The starting design is a 116-residue nanobody modelled against a putative pre-16S rRNA nuclease from Bacteria candidate phyla. It sits on a mostly helical surface of the target, with CDR2 supplying much of the interface and CDR3 and the framework adding the rest.

Target sequence: MRILSIDWGEKRIGLALSEGSFAEPYGVVSSFEELHQVVKKEGVDQVLLGLPEGKHEKQVRELSKRIKKELKIPVRLRSEVLTTQQALEKAIESGKSKKARRTLDALSAATLLQEYLDERERVRRPPRTT

Starting nanobody: QLQLVESGGGLVQAGGSMRLSCAASGSIIDYVMGWHRQAPGKQRELVAAINNYVGAADDSVKGRFTISRDNTKNTVYLQMNSLKVEDTAVYYCARWNLRPGENDYWGQGTQVTVSS

Backbone model:
């Protein structure tokens, strides 16, 4: 199962991909059309879409609907939580170079995906008690 | 004050490998750590970044460089493979500030020279 995580932004969309237990930063796209091409190229089975608190929530929910309808792929929304992601977003906004922004966007998407994968593993395998 | 000390730099032939280390005098947990480089006459640029969970490398070095960390040693690493002459630079470790009003911390840098 290939999961694509999406950290949506108005100008840049950060992407990460996983087939198993490890998230890998994939890259950055700037449009739905480019996102569509990545989904097809990589054979994506499921999307994990970050749901920000506040002003972009509506736009992200509309993107989810569009992915389901146009790409016919299930979408899981995940609330972005919080200290590491917020710090990364602030570092991006603080004027890191354009080149650095792409790396950090991909890192952000991979962080979202890795947190999901780790949570899923804990549910499937309870912690050892010995 | 947090100190970051880079090590592992030196002279290497093109196609070779090198591993850089960045030892922090304090905790790196819950921080974004980064490797940057500055070639002569160029601006400092991000090479790779890592948080508690994952690392990412810049597109220009993706597939050749891997960032990693060891929290028990408060140390961040940069594994550099398939080195090219254009990778010649001073490499800096940084810890990015997570809170308003605090400065980022930077190491003094380590020279990497790739000869043809």
């Amino acid at each position: 199962m290939r999961i694509l995580s999406i950290d949506w932004g108005e100008k840049r969309i950060g992407l990460a991909l996983s087939e198993g237990s490890f998230a890998e930063p994939y890259g950055v796209v700037s449009s739905f059309e480019e996102l569509h091409q990545v989904v097809k190229k990589e054979g994506v089975d499921q999307v994990l879409l970050g749901l920000p608190e506040g002003k972009h929530e509506k736009q992200v929910r509309e993107l989810s609907k569009r992915i389901k309808k146009e790409l016919k792929i299930p979408v899981r929304l995940r609330s972005e939580v919080l200290t590491t992601q917020q710090a990364l977003e602030k570092a991006i906004e603080s004027g890191k170079s354009k080149k650095a922004r792409r790396t950090l966007d991909a890192l952000s998407a991979a962080t979202l995906l890795q947190e999901y994968l780790d949570e899923r593993e804990r549910v499937r395998r309870p912690p050892r008690t010995t | 004050q947090l100190q970051l000390v880079e090590s592992g730099g030196g002279l290497v032939q093109a196609g070779g490998s090198m591993r850089l280390s960045c030892a922090a005098s304090g905790s790196i947990i819950d921080y974004v750590m980064g490797w940057h480089r500055q070639a002569p006459g160029k601006q400092r640029e991000l090479v790779a970044a890592i948080n508690n969970y994952v690392g990412a490398a810049d597109d220009s070095v993706k597939g050749r460089f891997t960032i990693s960390r060891d929290n028990t040693k408060n140390t961040v690493y940069l594994q550099m493979n398939s080195l090219k002459v254009e990778d010649t630079a001073v490499y800096y470790c940084a810890r990015w500030n997570l809170r308003p009003g605090e400065n980022d911390y930077w190491g003094q840098g380590t020279q990497v020279t790739v000869s043809s």

All structures here are predicted, and each reported effect comes from a computed assessment of the interface rather than a measurement. Residues are numbered sequentially along each chain, not by an antibody scheme.

In the binder's CDR2, N51 lies against target T84 and hydrogen bonds to T111, while Y53 meets target T111 and E115. Binder V54 and A56 cover a patch formed by target P25, L107, A110, T111 and Q114. In CDR3, W96 rests on target K96 and L104, and L98 on target A87. From the framework, L46 contacts target A100 and T103, and K62 hydrogen bonds to the backbone of target Y26. Salt bridges link binder E45 and D58 to target K99, binder D59 to target R102, and binder D104 to target K96. This design is the current lead, the one a candidate has to beat.

After N51D in CDR2, the nanobody is predicted to bind more loosely. The asparagine contacts target T84 and hydrogen bonds to T111, whereas the aspartate variant cannot be placed reliably on the target. The two side chains are nearly the same shape, so the likely cost is a negative charge in a partly buried spot.

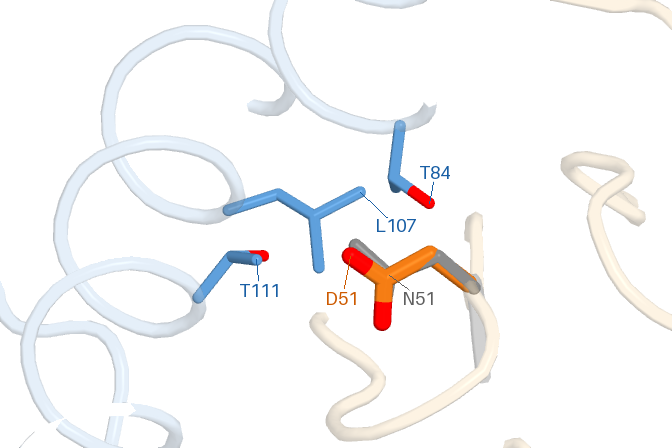
N51D laid onto the earlier design's pose near target T84, L107 and T111, with the old side chain gray, the new one orange and target residues blue. In every panel, a dashed line is a polar contact in that particular model; the text follows the consensus of the predictions, so the two can differ.

Making the CDR2 substitution I50V should leave predicted binding about the same. The isoleucine only grazes target L107, and the shorter valine makes no lasting contact, which suggests that this touch contributes little.

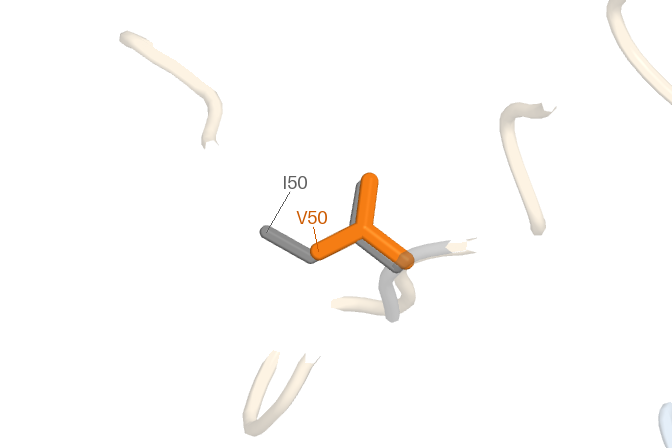
I50V in close-up, with no target residue near enough to be drawn.

For A49R, also in CDR2, the predicted outcome is a loss of affinity. The alanine sits just within reach of target L104 and L107, and with arginine the complex has no dependable arrangement. A long, charged side chain is probably hard to accommodate beside these leucines.

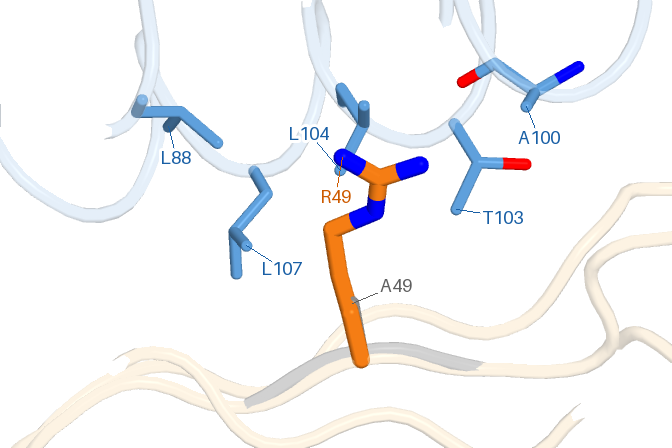
A49R laid onto the earlier design's pose, among target L88, A100, T103, L104 and L107.

Expected affinity is essentially unaltered by Y53W in CDR2. The tyrosine lies against target T111 and E115, while the tryptophan keeps T111 and exchanges E115 for T84 and Q114. The larger ring seems to move the contacts around without improving them.

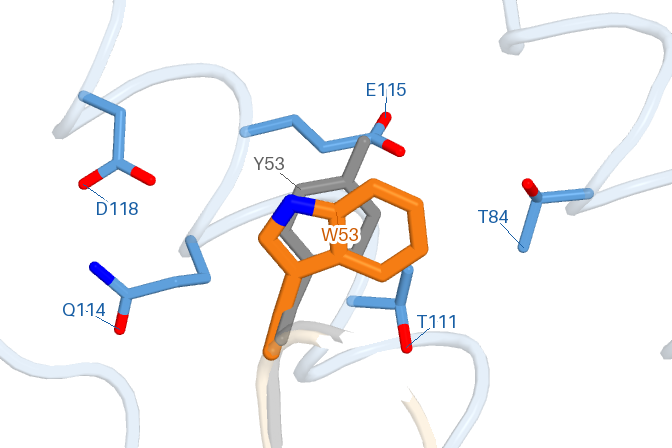
Y53W with target T84, T111, Q114, E115 and D118.

Between the current lead and a candidate carrying N97P in CDR3, the better predicted binder is the candidate. The asparagine has no stable contact, and the proline only brushes target A87 and K90, but much shifts elsewhere. Binder V32 gains target A87, binder W96 hydrogen bonds to target S94, and binder K62 adds a hydrogen bond to the backbone of target P25. In exchange, binder V54 leaves target Q114, W96 leaves target L104, and binder D104 loses its salt bridge to target K96. Proline restricts the backbone, so it may help by setting the shape of the loop. N97P is carried forward.

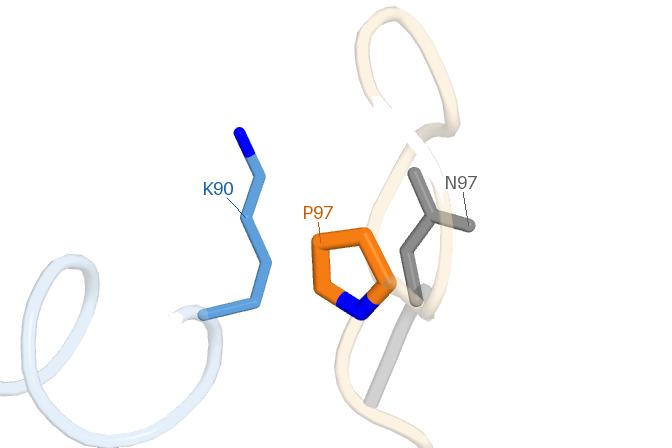
N97P beside target K90.

With N51G, the nanobody is expected to bind far more loosely than the current lead. Glycine removes the side chain that hydrogen bonds to target T111, and no convincing bound position emerges. It probably leaves a gap at the interface and makes CDR2 more flexible.

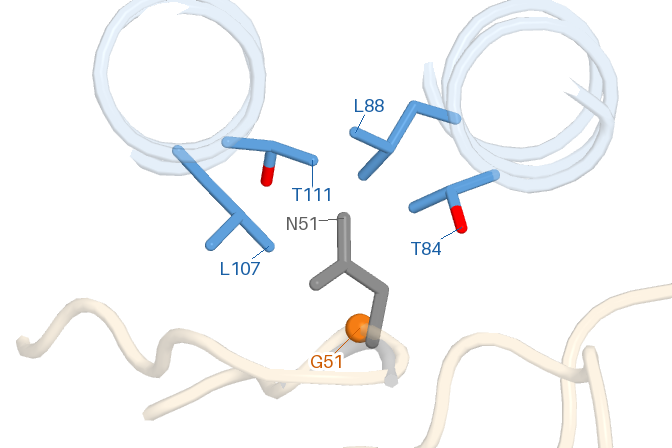
N51G with target T84, L88, L107 and T111.

Introducing A49V should make modelled binding much weaker. Alanine's light touch on target L104 and L107 gives way to an uncertain placement of the whole binder. Valine normally suits leucine neighbours, so the trouble here appears to be a lack of room.

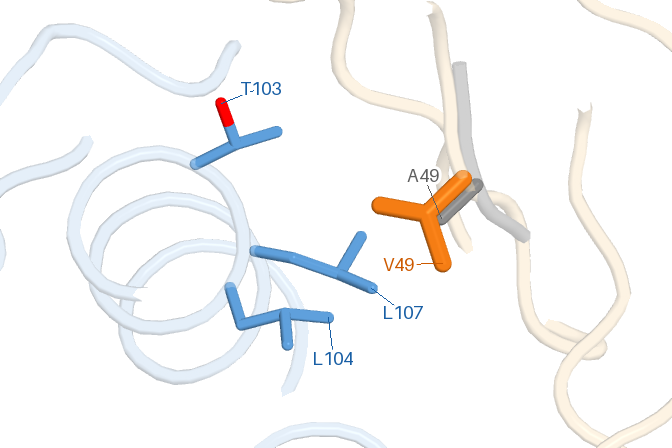
A49V next to target T103, L104 and L107.

The prediction for G55E in CDR2 is a drop in affinity. The glycine skims target P25 and L107, and the glutamate variant does not settle into a reliable complex. Those nonpolar neighbours would offer a carboxylate little in return for the water it sheds.

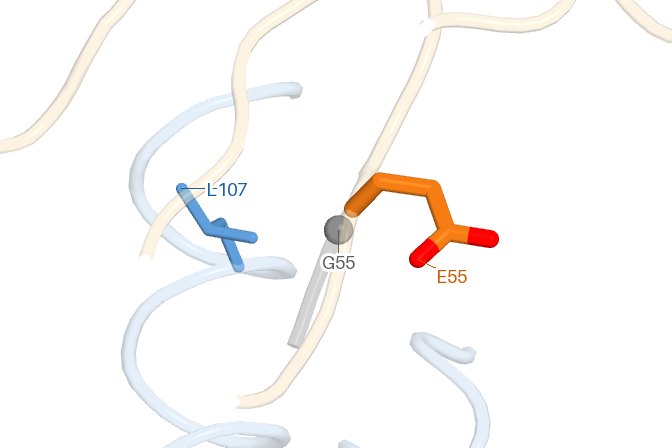
G55E beside target L107.

Computed affinity is compromised by D58Y in CDR2. The aspartate lies against target K99 and forms a salt bridge with it, while the tyrosine variant's position on the target is unclear. A neutral ring cannot preserve that charge pairing, which plausibly explains the loss, although its bulk may also matter.

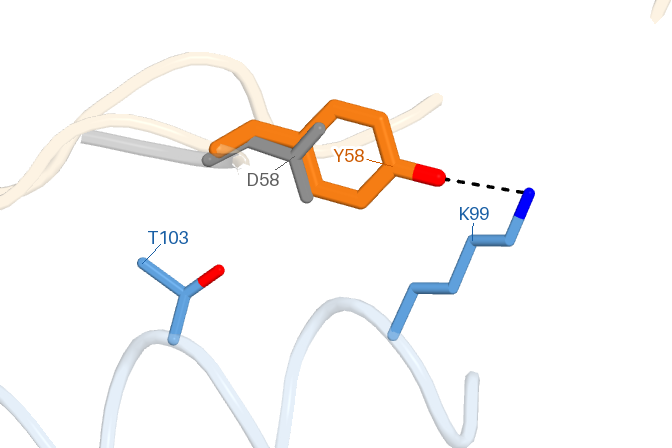
D58Y with target K99 and T103.

Comparing the current lead with its G55V variant, neither is clearly the better predicted binder. Valine touches target P25 and L107 as lightly as glycine does. Binder V54 regains target Q114, while binder K62 loses its hydrogen bonds to the backbone of target P25 and Y26. Since a side chain can fit here, glutamate's problem was probably its charge or length.

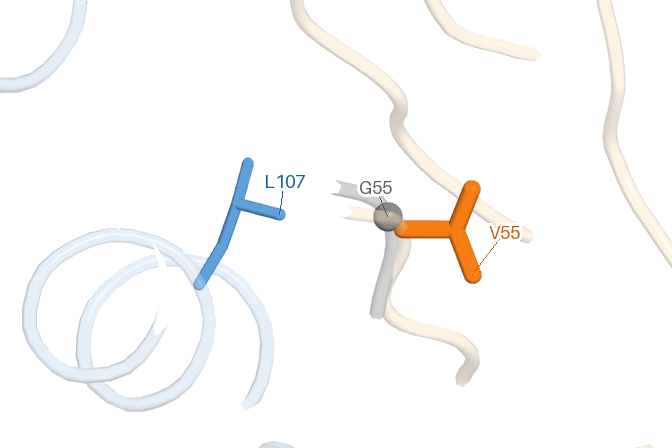
G55V beside target L107.

After D30G in CDR1, the nanobody is predicted to bind much as before. A faint contact with target A87 disappears. Elsewhere, binder V54 trades target T111 for Q114, binder L46 loses target L104, and binder W96 loses its hydrogen bond to target S94. The aspartate looks peripheral, and the interface seems to absorb these shifts.

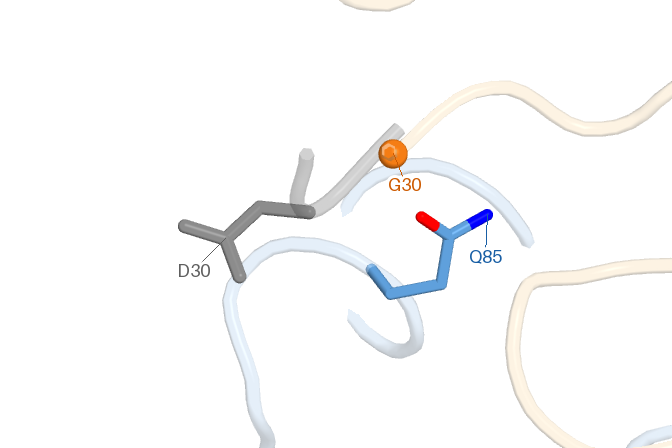
D30G with target Q85.

Putting I50L into CDR2 should make no real difference to computed binding. Like valine earlier, leucine gives up the marginal contact with target L107, and this time binder V54 picks up target Q114. Position 50 appears indifferent among these aliphatic side chains.

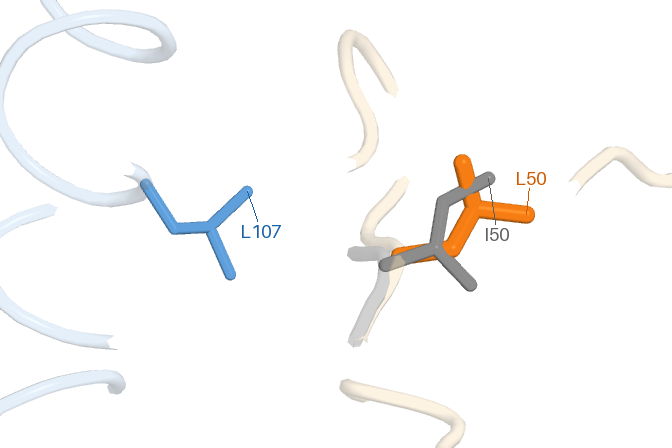
I50L near target L107.

For P100K in CDR3, the prediction is no appreciable change in affinity. Proline and lysine both make only glancing contact with target K90. Two lysines could repel each other, but these presumably have enough freedom to keep their charges apart.

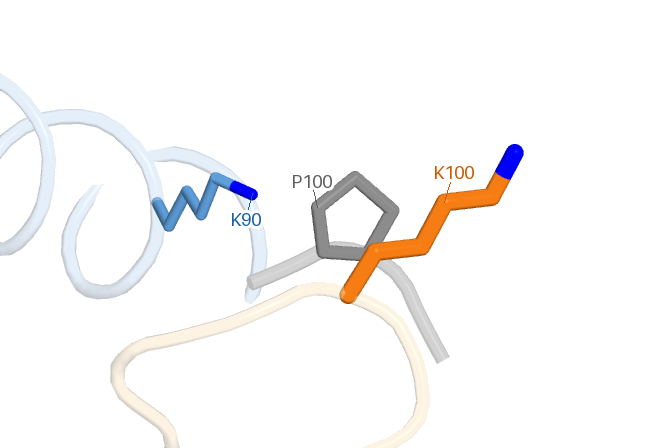
P100K beside target K90.

Predicted affinity suffers with V54Q in CDR2. In the current lead the valine nestles against target A110 and T111, and with glutamine the binder has no well-defined seat. A compact, nonpolar side chain probably matches this helix surface better than a longer one whose amide needs hydrogen-bond partners.

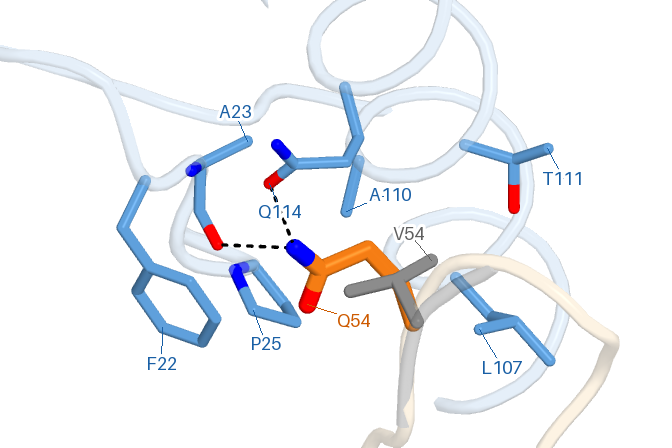
V54Q among target residues including P25, L107, A110, T111 and Q114.

Of the current lead and an A49F candidate, the lead is by far the better predicted binder. Alanine lightly contacts target L104 and L107, whereas phenylalanine yields no trustworthy complex. Charged, branched and aromatic replacements all fare worse here, which points to size as the shared problem.

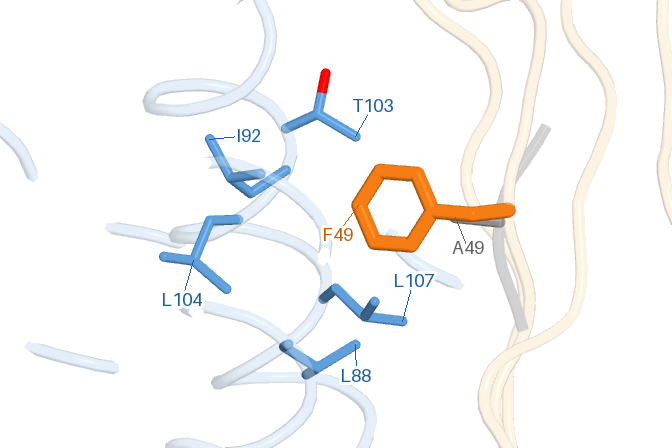
A49F with target L88, I92, T103, L104 and L107.

With Y53K, the nanobody is expected to bind far more tightly. In the current lead, the tyrosine rests against target T84 and E115. The lysine runs along target T111 and E115 and forms a salt bridge with D118, while binder V54 recovers target Q114. Tryptophan made little difference at this position in the starting design, so the benefit probably comes from bringing a positive charge to an acidic stretch of the target. Y53K joins N97P in the current lead.

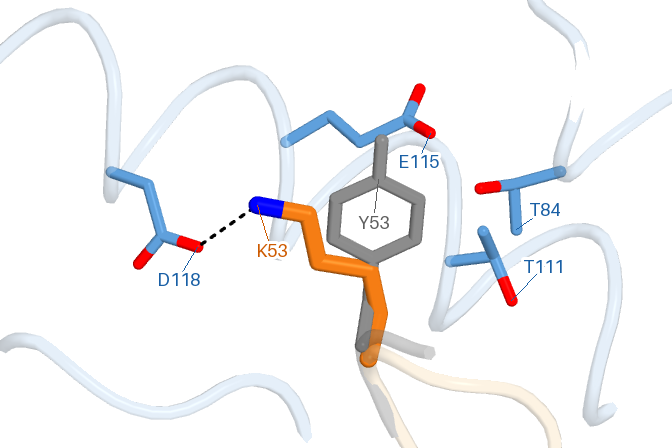
Y53K with target T84, T111, E115 and D118.

Adding N51L should make predicted binding tighter. The asparagine contacts target T84 and hydrogen bonds to T111. Leucine gives up that bond, keeps T84 and extends to target A87 and L88. Binder L98 also gains target Q86, while binder K53 loses contact with target T111 and E115. Taken with the aspartate and glycine results, this suggests that the site needs filling with an uncharged side chain, and that nonpolar contact can outweigh the hydrogen bond. N51L is carried forward.

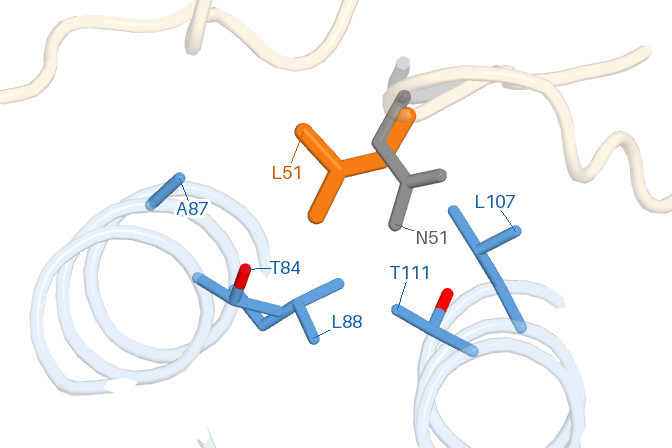
N51L with target T84, A87, L88, L107 and T111.

For R99Y in CDR3, the expected outcome is about the same affinity. The arginine just reaches target K90, and the tyrosine brushes both Q86 and K90. A salt bridge between binder D59 and target R102 also appears, without an evident benefit. Position 99 seems to lie at the rim of the interface, and the substitution is not kept.

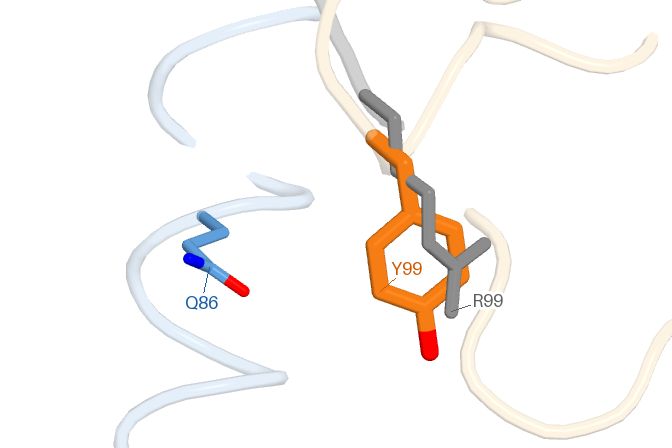
R99Y beside target Q86.

The best design overall combines N51L, Y53K and N97P. It is predicted to bind far better than the starting nanobody, and its interface is modelled with confidence.

Final nanobody: QLQLVESGGGLVQAGGSMRLSCAASGSIIDYVMGWHRQAPGKQRELVAAILNKVGAADDSVKGRFTISRDNTKNTVYLQMNSLKVEDTAVYYCARWPLRPGENDYWGQGTQVTVSS

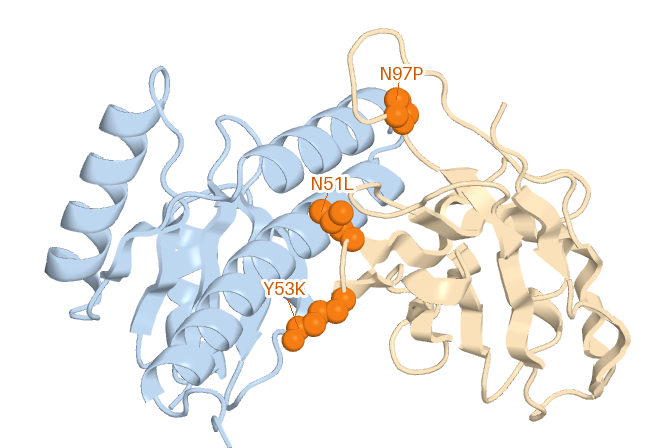
The whole final complex, with the target pale blue, the binder pale orange and the side chains changed by N51L, Y53K and N97P as orange spheres.

Against this target, the predictions favor a nonpolar core centred on CDR2. Binder position 51 does best with leucine against target T84, A87 and L88, and position 54 suits a compact hydrophobic residue such as valine against target L107, A110, T111 and Q114. Binder A56 and L46 extend that surface toward target P25 and L104, respectively. Binder V32, W96 and L98 cover the target helix from Q86 to S94, with proline favored at binder position 97, probably for the shape it gives CDR3.

Around that core, the predictions favor matched charges: a lysine at binder position 53 to reach target D118, and an aspartate at 58 that pairs with target K99 alongside binder E45. Binder K62 adds hydrogen bonds to the backbone of the target strand at P25 and Y26.

They disfavor side chains larger than alanine at binder position 49, negative charge at 51 or 55, glycine at 51, glutamine at 54 and tyrosine in place of the acid at 58. Binder positions 30, 50, 99 and 100 make little contact and tolerate the substitutions tried, so they look like places with room to vary but little predicted affinity to gain.